# A nanobody against a bacterial peptide chain release factor domain

The starting design is a nanobody (VHH) that sits against a mostly helical face of a bacterial protein containing a peptide chain release factor domain.

Target: MLEKLAHMERKYLELRDQMMDPDIISDNKRSIQISKDLSGLQTIYDLYQQYKQAHQLKKEAQEMIDTEKDFEMVDMAKEQLKESEARIQDLESKIKVALLPKDPNDEKNIYLEIRPAAGGNEAGLFAAELLRMYLGYAAKK

Starting design: DVQLVESGGGLVQPGGSLRLSCAASESSVRLYNLAWYRQGPGEQRELVAVIWPNGKTAYADSVKGRFTISRDNAKNMVYLLMSNLRPEDTAVYYCNRLFSKPWGQGTQVTVSS

Predicted structure:
Amino acid sequence: MLEKLAHMERKYLELRDQMMDPDIISDNKRSIQISKDLSGLQTIYDLYQQYKQAHQLKKEAQEMIDTEKDFEMVDMAKEQLKESEARIQDLESKIKVALLPKDPNDEKNIYLEIRPAAGGNEAGLFAAELLRMYLGYAAKK
Amino acid sequence: DVQLVESGGGLVQPGGSLRLSCAASESSVRLYNLAWYRQGPGEQRELVAVIWPNGKTAYADSVKGRFTISRDNAKNMVYLLMSNLRPEDTAVYYCNRLFSKPWGQGTQVTVSS
């Protein structure tokens, strides 16, 4: 599960780095396709960054509860722990929705966006697995 | 990685005030728990104040009511306003992400008559 999000993050970053390559920028067809692929990954990328950050804040709140003796600091950390846990649950729900296609054209675009731009059997296997998941969900609707 | 640089230390008299500044290299600093620590001569480093991304704050007992941590996200700055300073507040003050390493150079605060 988290492996799939990490894979999509790596693909997003690779595509973004390709847009910094002068040879790719000068190739109009290629730069347009990479821009479309980045746009399709943008929501998942943003949600995953927020998810990682919420988990970090939860970890720090827990560490403060475990190590601090000051009651005000511990009470604040307990409040931040609850807020972080609620945020994580909200983000998990948003990530699940963002992985679902909105309409048939989104299914087609998601398939194209999962394909690795740089190529690679491991990235291709993850892309095919995500596509099967999307197609299975869409068939049930 | 965010870089954090402390400044604003100096020599003050007991009962005086001083504002420390912490400049962040990136706007992503607004997403972190940020803290001021201090280390007095021959002492271990101690947590002094914390500010959460939502703006909530907490303080060590030794500084409650005298110190105020604040954040200016537009300027990527964190501040520690120190009031009613005492000789025991003499220390090198560090700004960092909560529970994070490595430490910066810090800024020296000396409270002496």

Numbering runs sequentially along each chain, without an antibody numbering scheme. The binder's CDR1 meets target Q53 and E60, and its CDR3 covers E60, E63 and M64. CDR2 stretches across target L57, M64, M73, M76, E79 and Q80, while the framework approaches D70, E72 and M73.

Every structure and binding verdict here is computed rather than measured. Each trial mutates the best design so far, called the template, and is compared with it.

## The CDR loops on the target helices

Problem 1. Binder P53, in CDR2, rests against target L57. How does P53V affect recognition of the target?

Solution. Predicted recognition improves, and this becomes the template. V53 keeps the L57 contact, while binder W52 gains target A77 and binder N54 hydrogen-bonds to Q80. Removing proline's backbone constraint may let the neighbouring residues settle more closely.

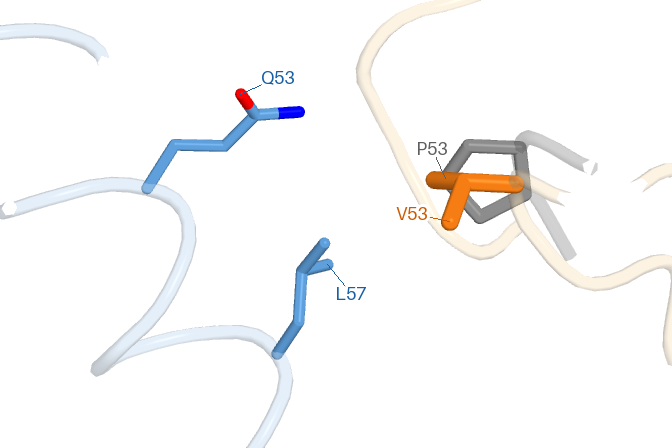
P53V beside target Q53 and L57, with the old side chain gray, the new one orange and target residues blue. In every panel, a dashed line is a polar contact in that particular model; the text goes by what most predictions agree on, which may be fewer bonds.

Problem 2. Binder F99, in CDR3, lies across target E60, E63 and M64. True or false: F99G would boost affinity.

Solution. False; predicted affinity goes down. Glycine makes no lasting contact, and a new salt bridge from binder R97 to target E60 apparently cannot replace the surface the ring covers.

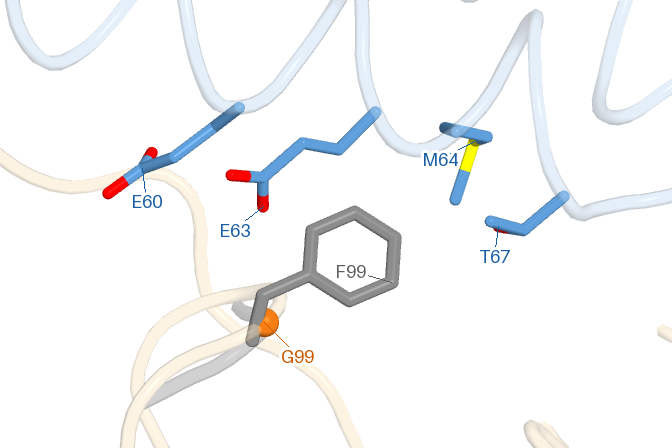
F99G with target E60, E63, M64 and T67.

Problem 3. Binder N33, in CDR1, hydrogen-bonds to target E60, and W52, in CDR2, spans target A61, M64, M76, A77 and Q80. What's the likely effect of N33M+W52I?

Solution. No real change in binding is predicted, and the template stays. I52 reaches only M76 and Q80, while M33 loses the hydrogen bond but lies against E60, A61 and Q80. Methionine may make up for some of the tryptophan's lost coverage.

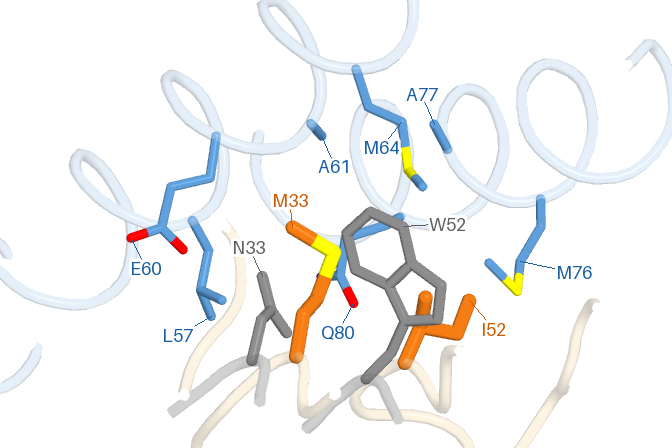
N33M+W52I among target E60, A61, M64, M76 and Q80.

## The E72 and M73 patch, and CDR3

Problem 4. In CDR2, binder A58 contacts target E72 and M73, and Y59 only grazes D70, E72 and M73. What does A58S+Y59R do to recognition?

Solution. Modelled recognition improves, and both mutations join the template. S58 keeps alanine's contacts, R59 makes a backbone hydrogen bond to E72, and binder V50 reaches M73. Arginine plausibly suits this acidic patch, but neither mutation can be credited alone.

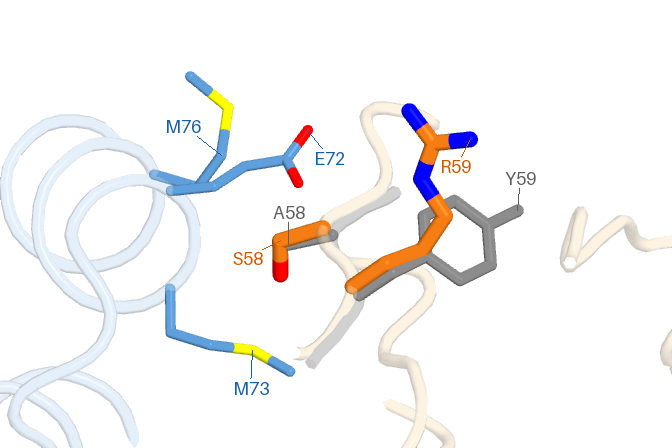
A58S+Y59R beside target E72, M73 and M76.

Problem 5. Binder F99 still covers target E60, E63 and M64. True or false: F99T would raise affinity.

Solution. False; computed affinity falls. Threonine touches only E63, and is probably too short to reach the nonpolar M64 as the ring does.

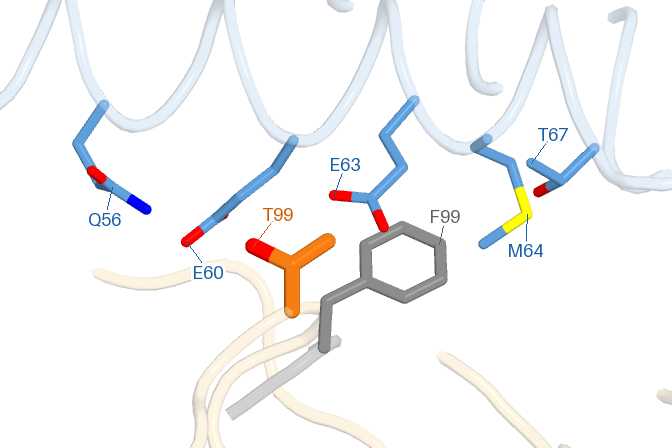
F99T with target E60, E63 and M64.

Problem 6. Binder S58 sits against target E72 and M73. What should S58D do?

Solution. A loss in binding is expected. D58 still touches M73 but brings a negative charge close to E72, and binder V50 loses M73. Repulsion is the likely cause.

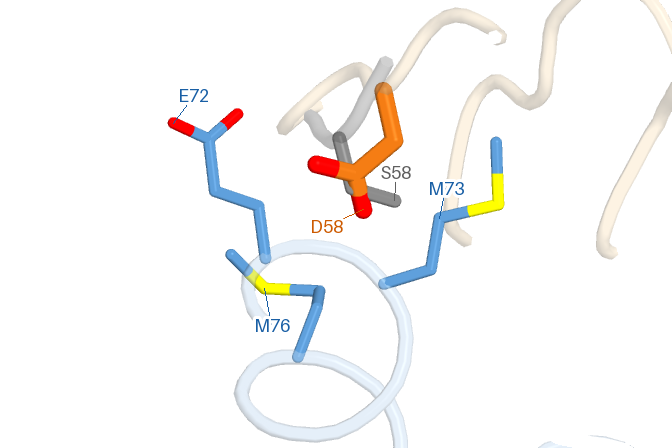
S58D near target E72, M73 and M76.

## The centre of the helical face

Problem 7. Binder W52 contacts target M64, M76, A77 and Q80, while R97, in CDR3, just brushes Q56 and E60. How does recognition respond to W52F+R97S?

Solution. Predicted recognition suffers greatly. F52 keeps the same partners and S97 has no stable contact. Elsewhere, binder L47 loses M64, V50 loses M73 and R59 loses its bond to E72. Less bulk at 52 or less positive charge near E60 could be responsible; the trial cannot separate them.

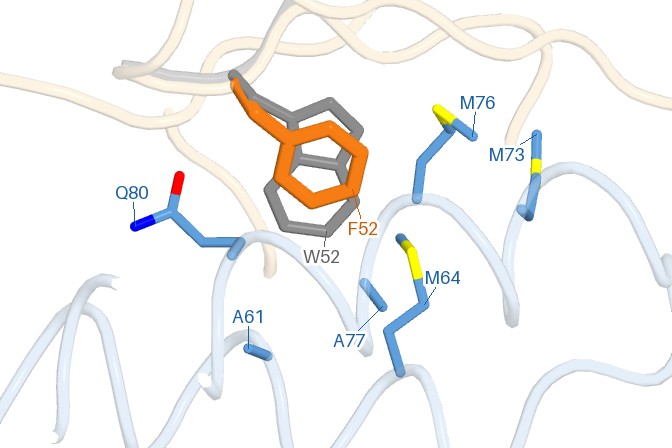
W52F among target M64, M76, A77 and Q80.

Problem 8. Binder N33 donates a hydrogen bond to target E60. True or false: N33L would strengthen binding.

Solution. False; predicted affinity drops. L33 leaves E60 for L57 and Q80. The lost hydrogen bond may not be the whole reason, since M33 is tolerated alongside I52. That methionine still touches E60, and perhaps benefits from a smaller neighbour.

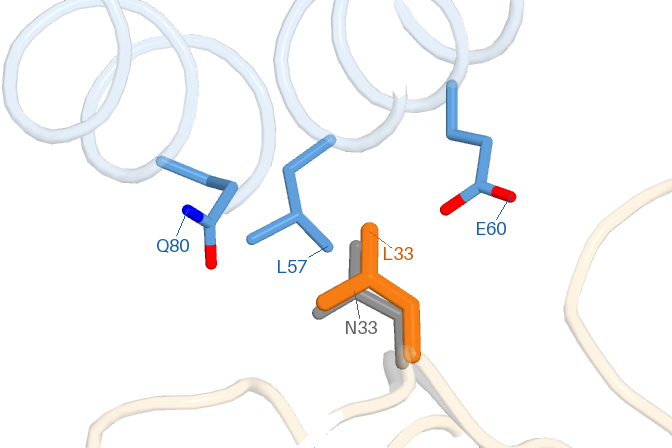
N33L with target L57, E60 and Q80, the old binder laid onto the new pose.

## CDR3 and the CDR2 contacts

Problem 9. Binder L98, in CDR3, leans on target M64. What's the likely effect of L98K?

Solution. A large loss in binding is predicted. K98 still touches M64 and forms a salt bridge with E68, but binder L47 loses M64 and R59 loses its bond to E72. An added salt bridge seems a poor trade for leucine's nonpolar fit against methionine.

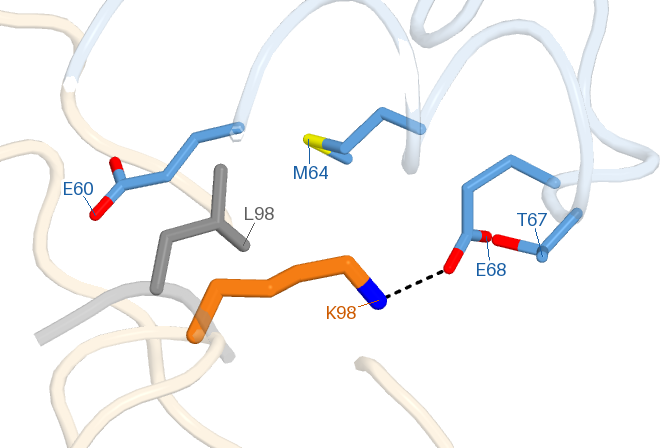
L98K with target E60, M64, T67 and E68.

Problem 10. Binder R97 skims target Q56 and E60, and F99 covers E60, E63 and M64. How does R97V+F99D change recognition?

Solution. Computed recognition suffers badly. V97 hardly reaches E60, while D99 gives up the ring's contacts and sits near the like-charged E63. Making CDR3 more negative probably works against it on this acidic helix.

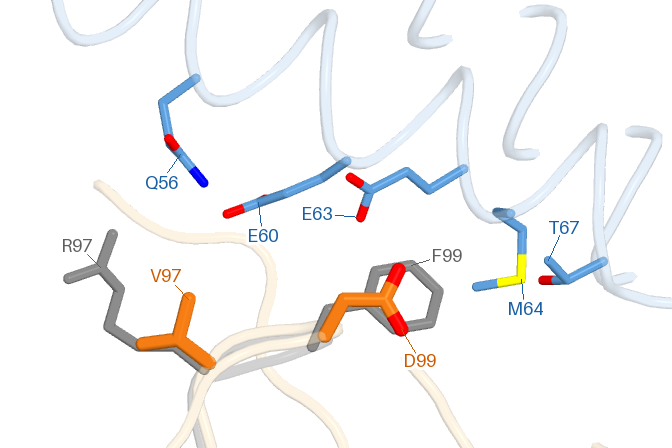
R97V+F99D facing target Q56, E60, E63 and M64.

Problem 11. Binder N54, in CDR2, hydrogen-bonds to target Q80 and E83, and L98 contacts M64. True or false: N54Q+L98S would boost affinity.

Solution. False; modelled affinity goes down. Q54 loses its hydrogen bonds and only brushes the helix, while S98 trades M64 for a hydrogen bond to E60. Either loss could explain the result.

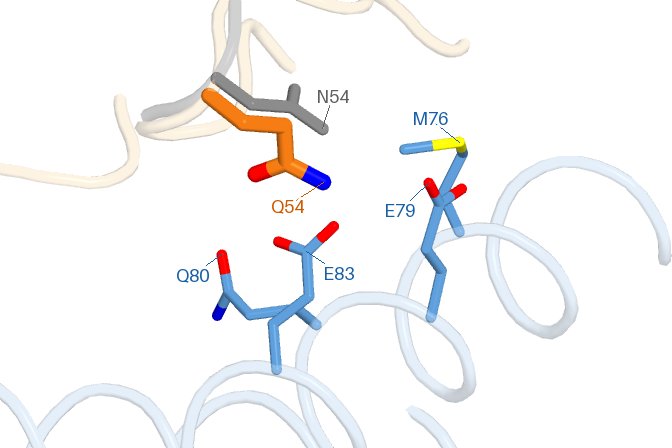
N54Q near target E79, Q80 and E83, the old binder laid onto the new pose.

Problem 12. Binder S58 touches target E72 and M73, and F99 touches E60, E63 and M64. What should S58I+F99I do?

Solution. Expect a large loss in binding. I99 keeps only E63, much like threonine, suggesting that hydrophobicity cannot replace the ring's reach. I58 adds M76, but binder V50 loses M73 and R59 its bond to E72, so crowding may also contribute.

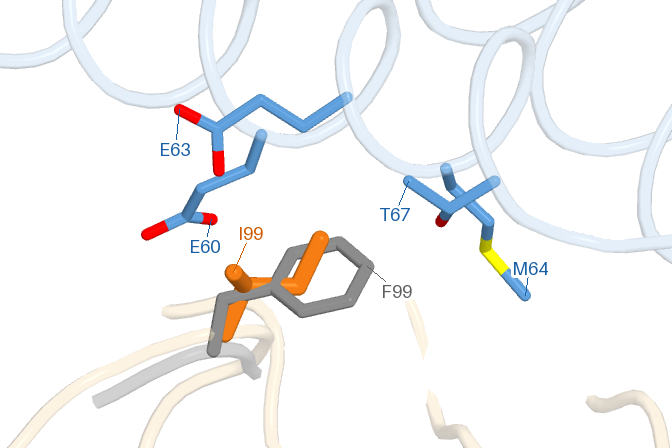
F99I with target E60, E63 and M64.

## The rims of the interface

Problem 13. Binder L31, in CDR1, touches target Q53 and hydrogen-bonds to it through the backbone, while binder V53 contacts L57. How does L31R+V53T affect recognition?

Solution. Predicted recognition looks essentially the same, so the template stays. R31 keeps the backbone bond. T53, shaped much like valine, keeps L57 and adds a hydrogen bond to Q80, though binder N54 loses its bond to E83. Gains and losses may cancel.

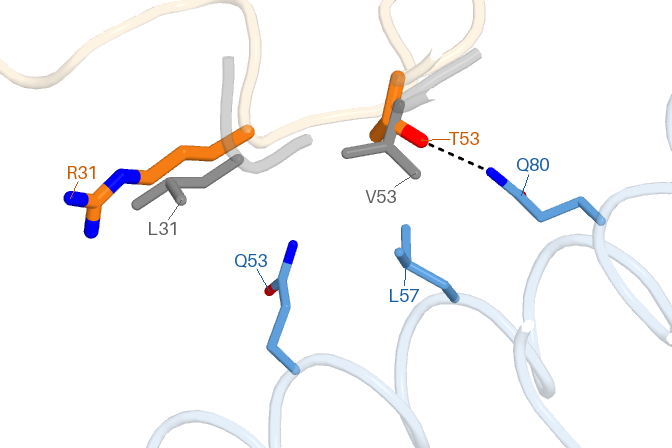
L31R+V53T with target Q53, L57 and Q80.

Problem 14. Binder N54 hydrogen-bonds to target Q80 and E83, and F99 spans E60, E63 and M64. True or false: N54D+F99Y would raise affinity.

Solution. True, predicted affinity goes up, and both mutations enter the template. Y99 preserves the ring's contacts. D54 keeps the Q80 bond but lies near the like-charged E83, which now forms a salt bridge with binder K56. That lysine may offset the repulsion, though the contacts do not reveal which mutation brings the gain.

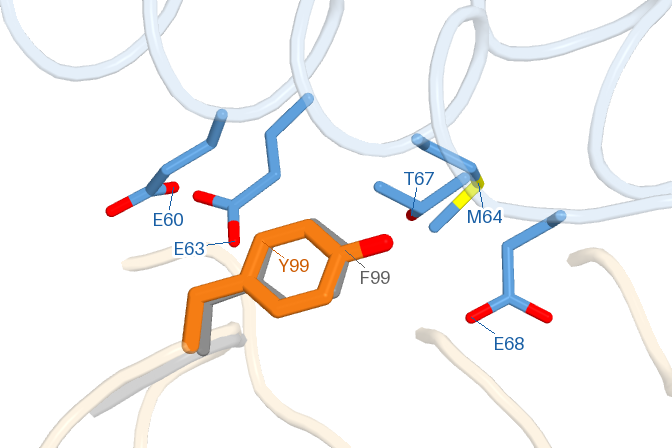
F99Y with target E60, E63, M64, T67 and E68.

Problem 15. Binder L31 hydrogen-bonds to target Q53 through its backbone. What's the likely effect of L31M?

Solution. Likely no real change in computed binding, and L31 is kept. M31 makes the same bond, as R31 does, presumably because a backbone contact depends little on the side chain.

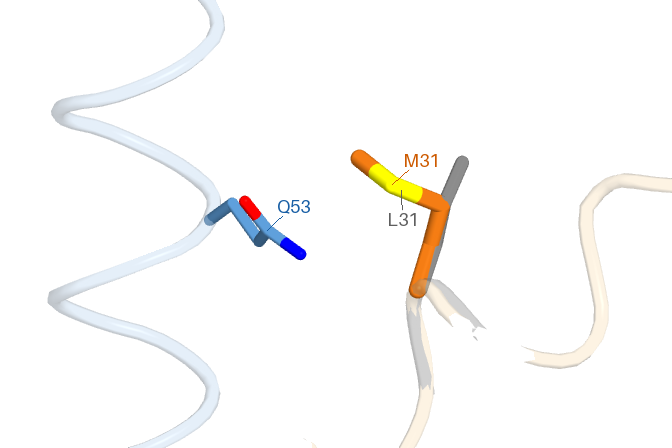
L31M beside target Q53.

## Around the target's methionines

Problem 16. Binder K56, in CDR2, lies along target M76 and forms salt bridges with E79 and E83, while L98 contacts E60 and M64. What happens to recognition with K56R+L98E?

Solution. Predicted recognition suffers severely. The binder finds no reliable placement, so no new contacts can be read. Arginine preserves the charge at 56, making glutamate near E60 and M64 the likelier culprit, but neither mutation is tested alone.

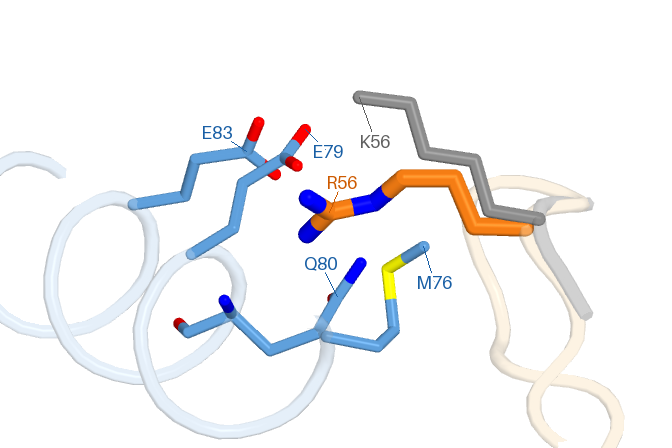
K56R near target M76, E79 and E83, the variant laid onto the earlier design's pose.

Problem 17. Binder W52 spans target A61, M64, M76, A77 and Q80, and K56 pairs with E79 and E83. True or false: W52F+K56T would boost affinity.

Solution. False; predicted affinity falls steeply. The binder adopts a different pose, with F52 against target R16, M19 and M20, and T56 grazing R16 and M20. Shrinking the ring while removing the salt bridges probably weakens its hold on the original site.

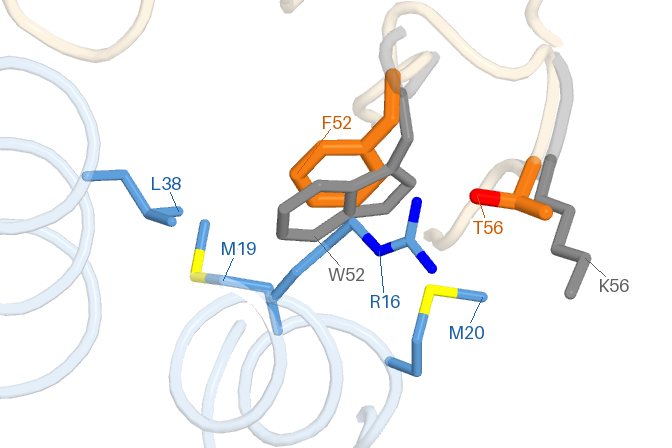
W52F+K56T near target R16, M19 and M20, the old binder laid onto the new pose.

## The resulting design

The best design, from trial 14, carries P53V+N54D+A58S+Y59R+F99Y. It is predicted to bind far better than the start, with moderate confidence in its modelled interface.

Final design: DVQLVESGGGLVQPGGSLRLSCAASESSVRLYNLAWYRQGPGEQRELVAVIWVDGKTSRADSVKGRFTISRDNAKNMVYLLMSNLRPEDTAVYYCNRLYSKPWGQGTQVTVSS

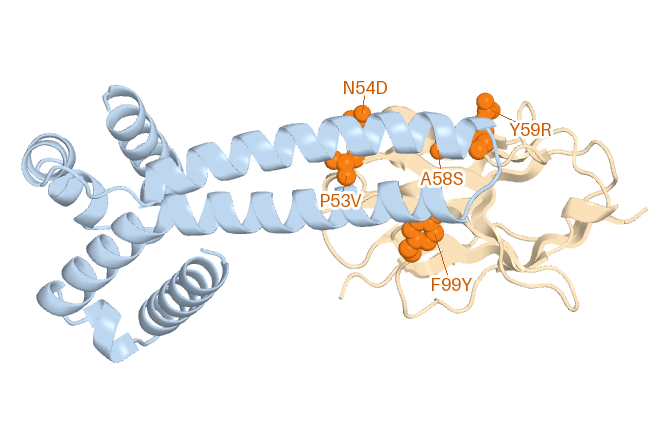
The whole final complex, target pale blue and binder pale orange, with side chains that differ from the start as orange spheres.

## What this target wants

The predictions favor nonpolar coverage of target M64, M73 and M76, with polar partners for the surrounding acids. In binder CDR3, that means an aromatic ring at 99 and leucine at 98. In CDR2, W52 spans the centre, and smaller replacements fare badly except for isoleucine paired with M33. Valine outperforms proline at 53, and threonine appears acceptable.

Around this core, the predictions favor binder N33 facing target E60, a short hydrogen-bonding residue at 54 facing Q80, and a small, uncharged residue at 58. They also support keeping K56 near target E79 and E83, R59 near E72, and R97 near E60, although these are only changed in paired mutations. Binder position 31 tolerates several side chains.

They argue against nonaromatic residues at binder position 99, polar or charged ones at 98, leucine at 33, and aspartate at 58, beside target E72.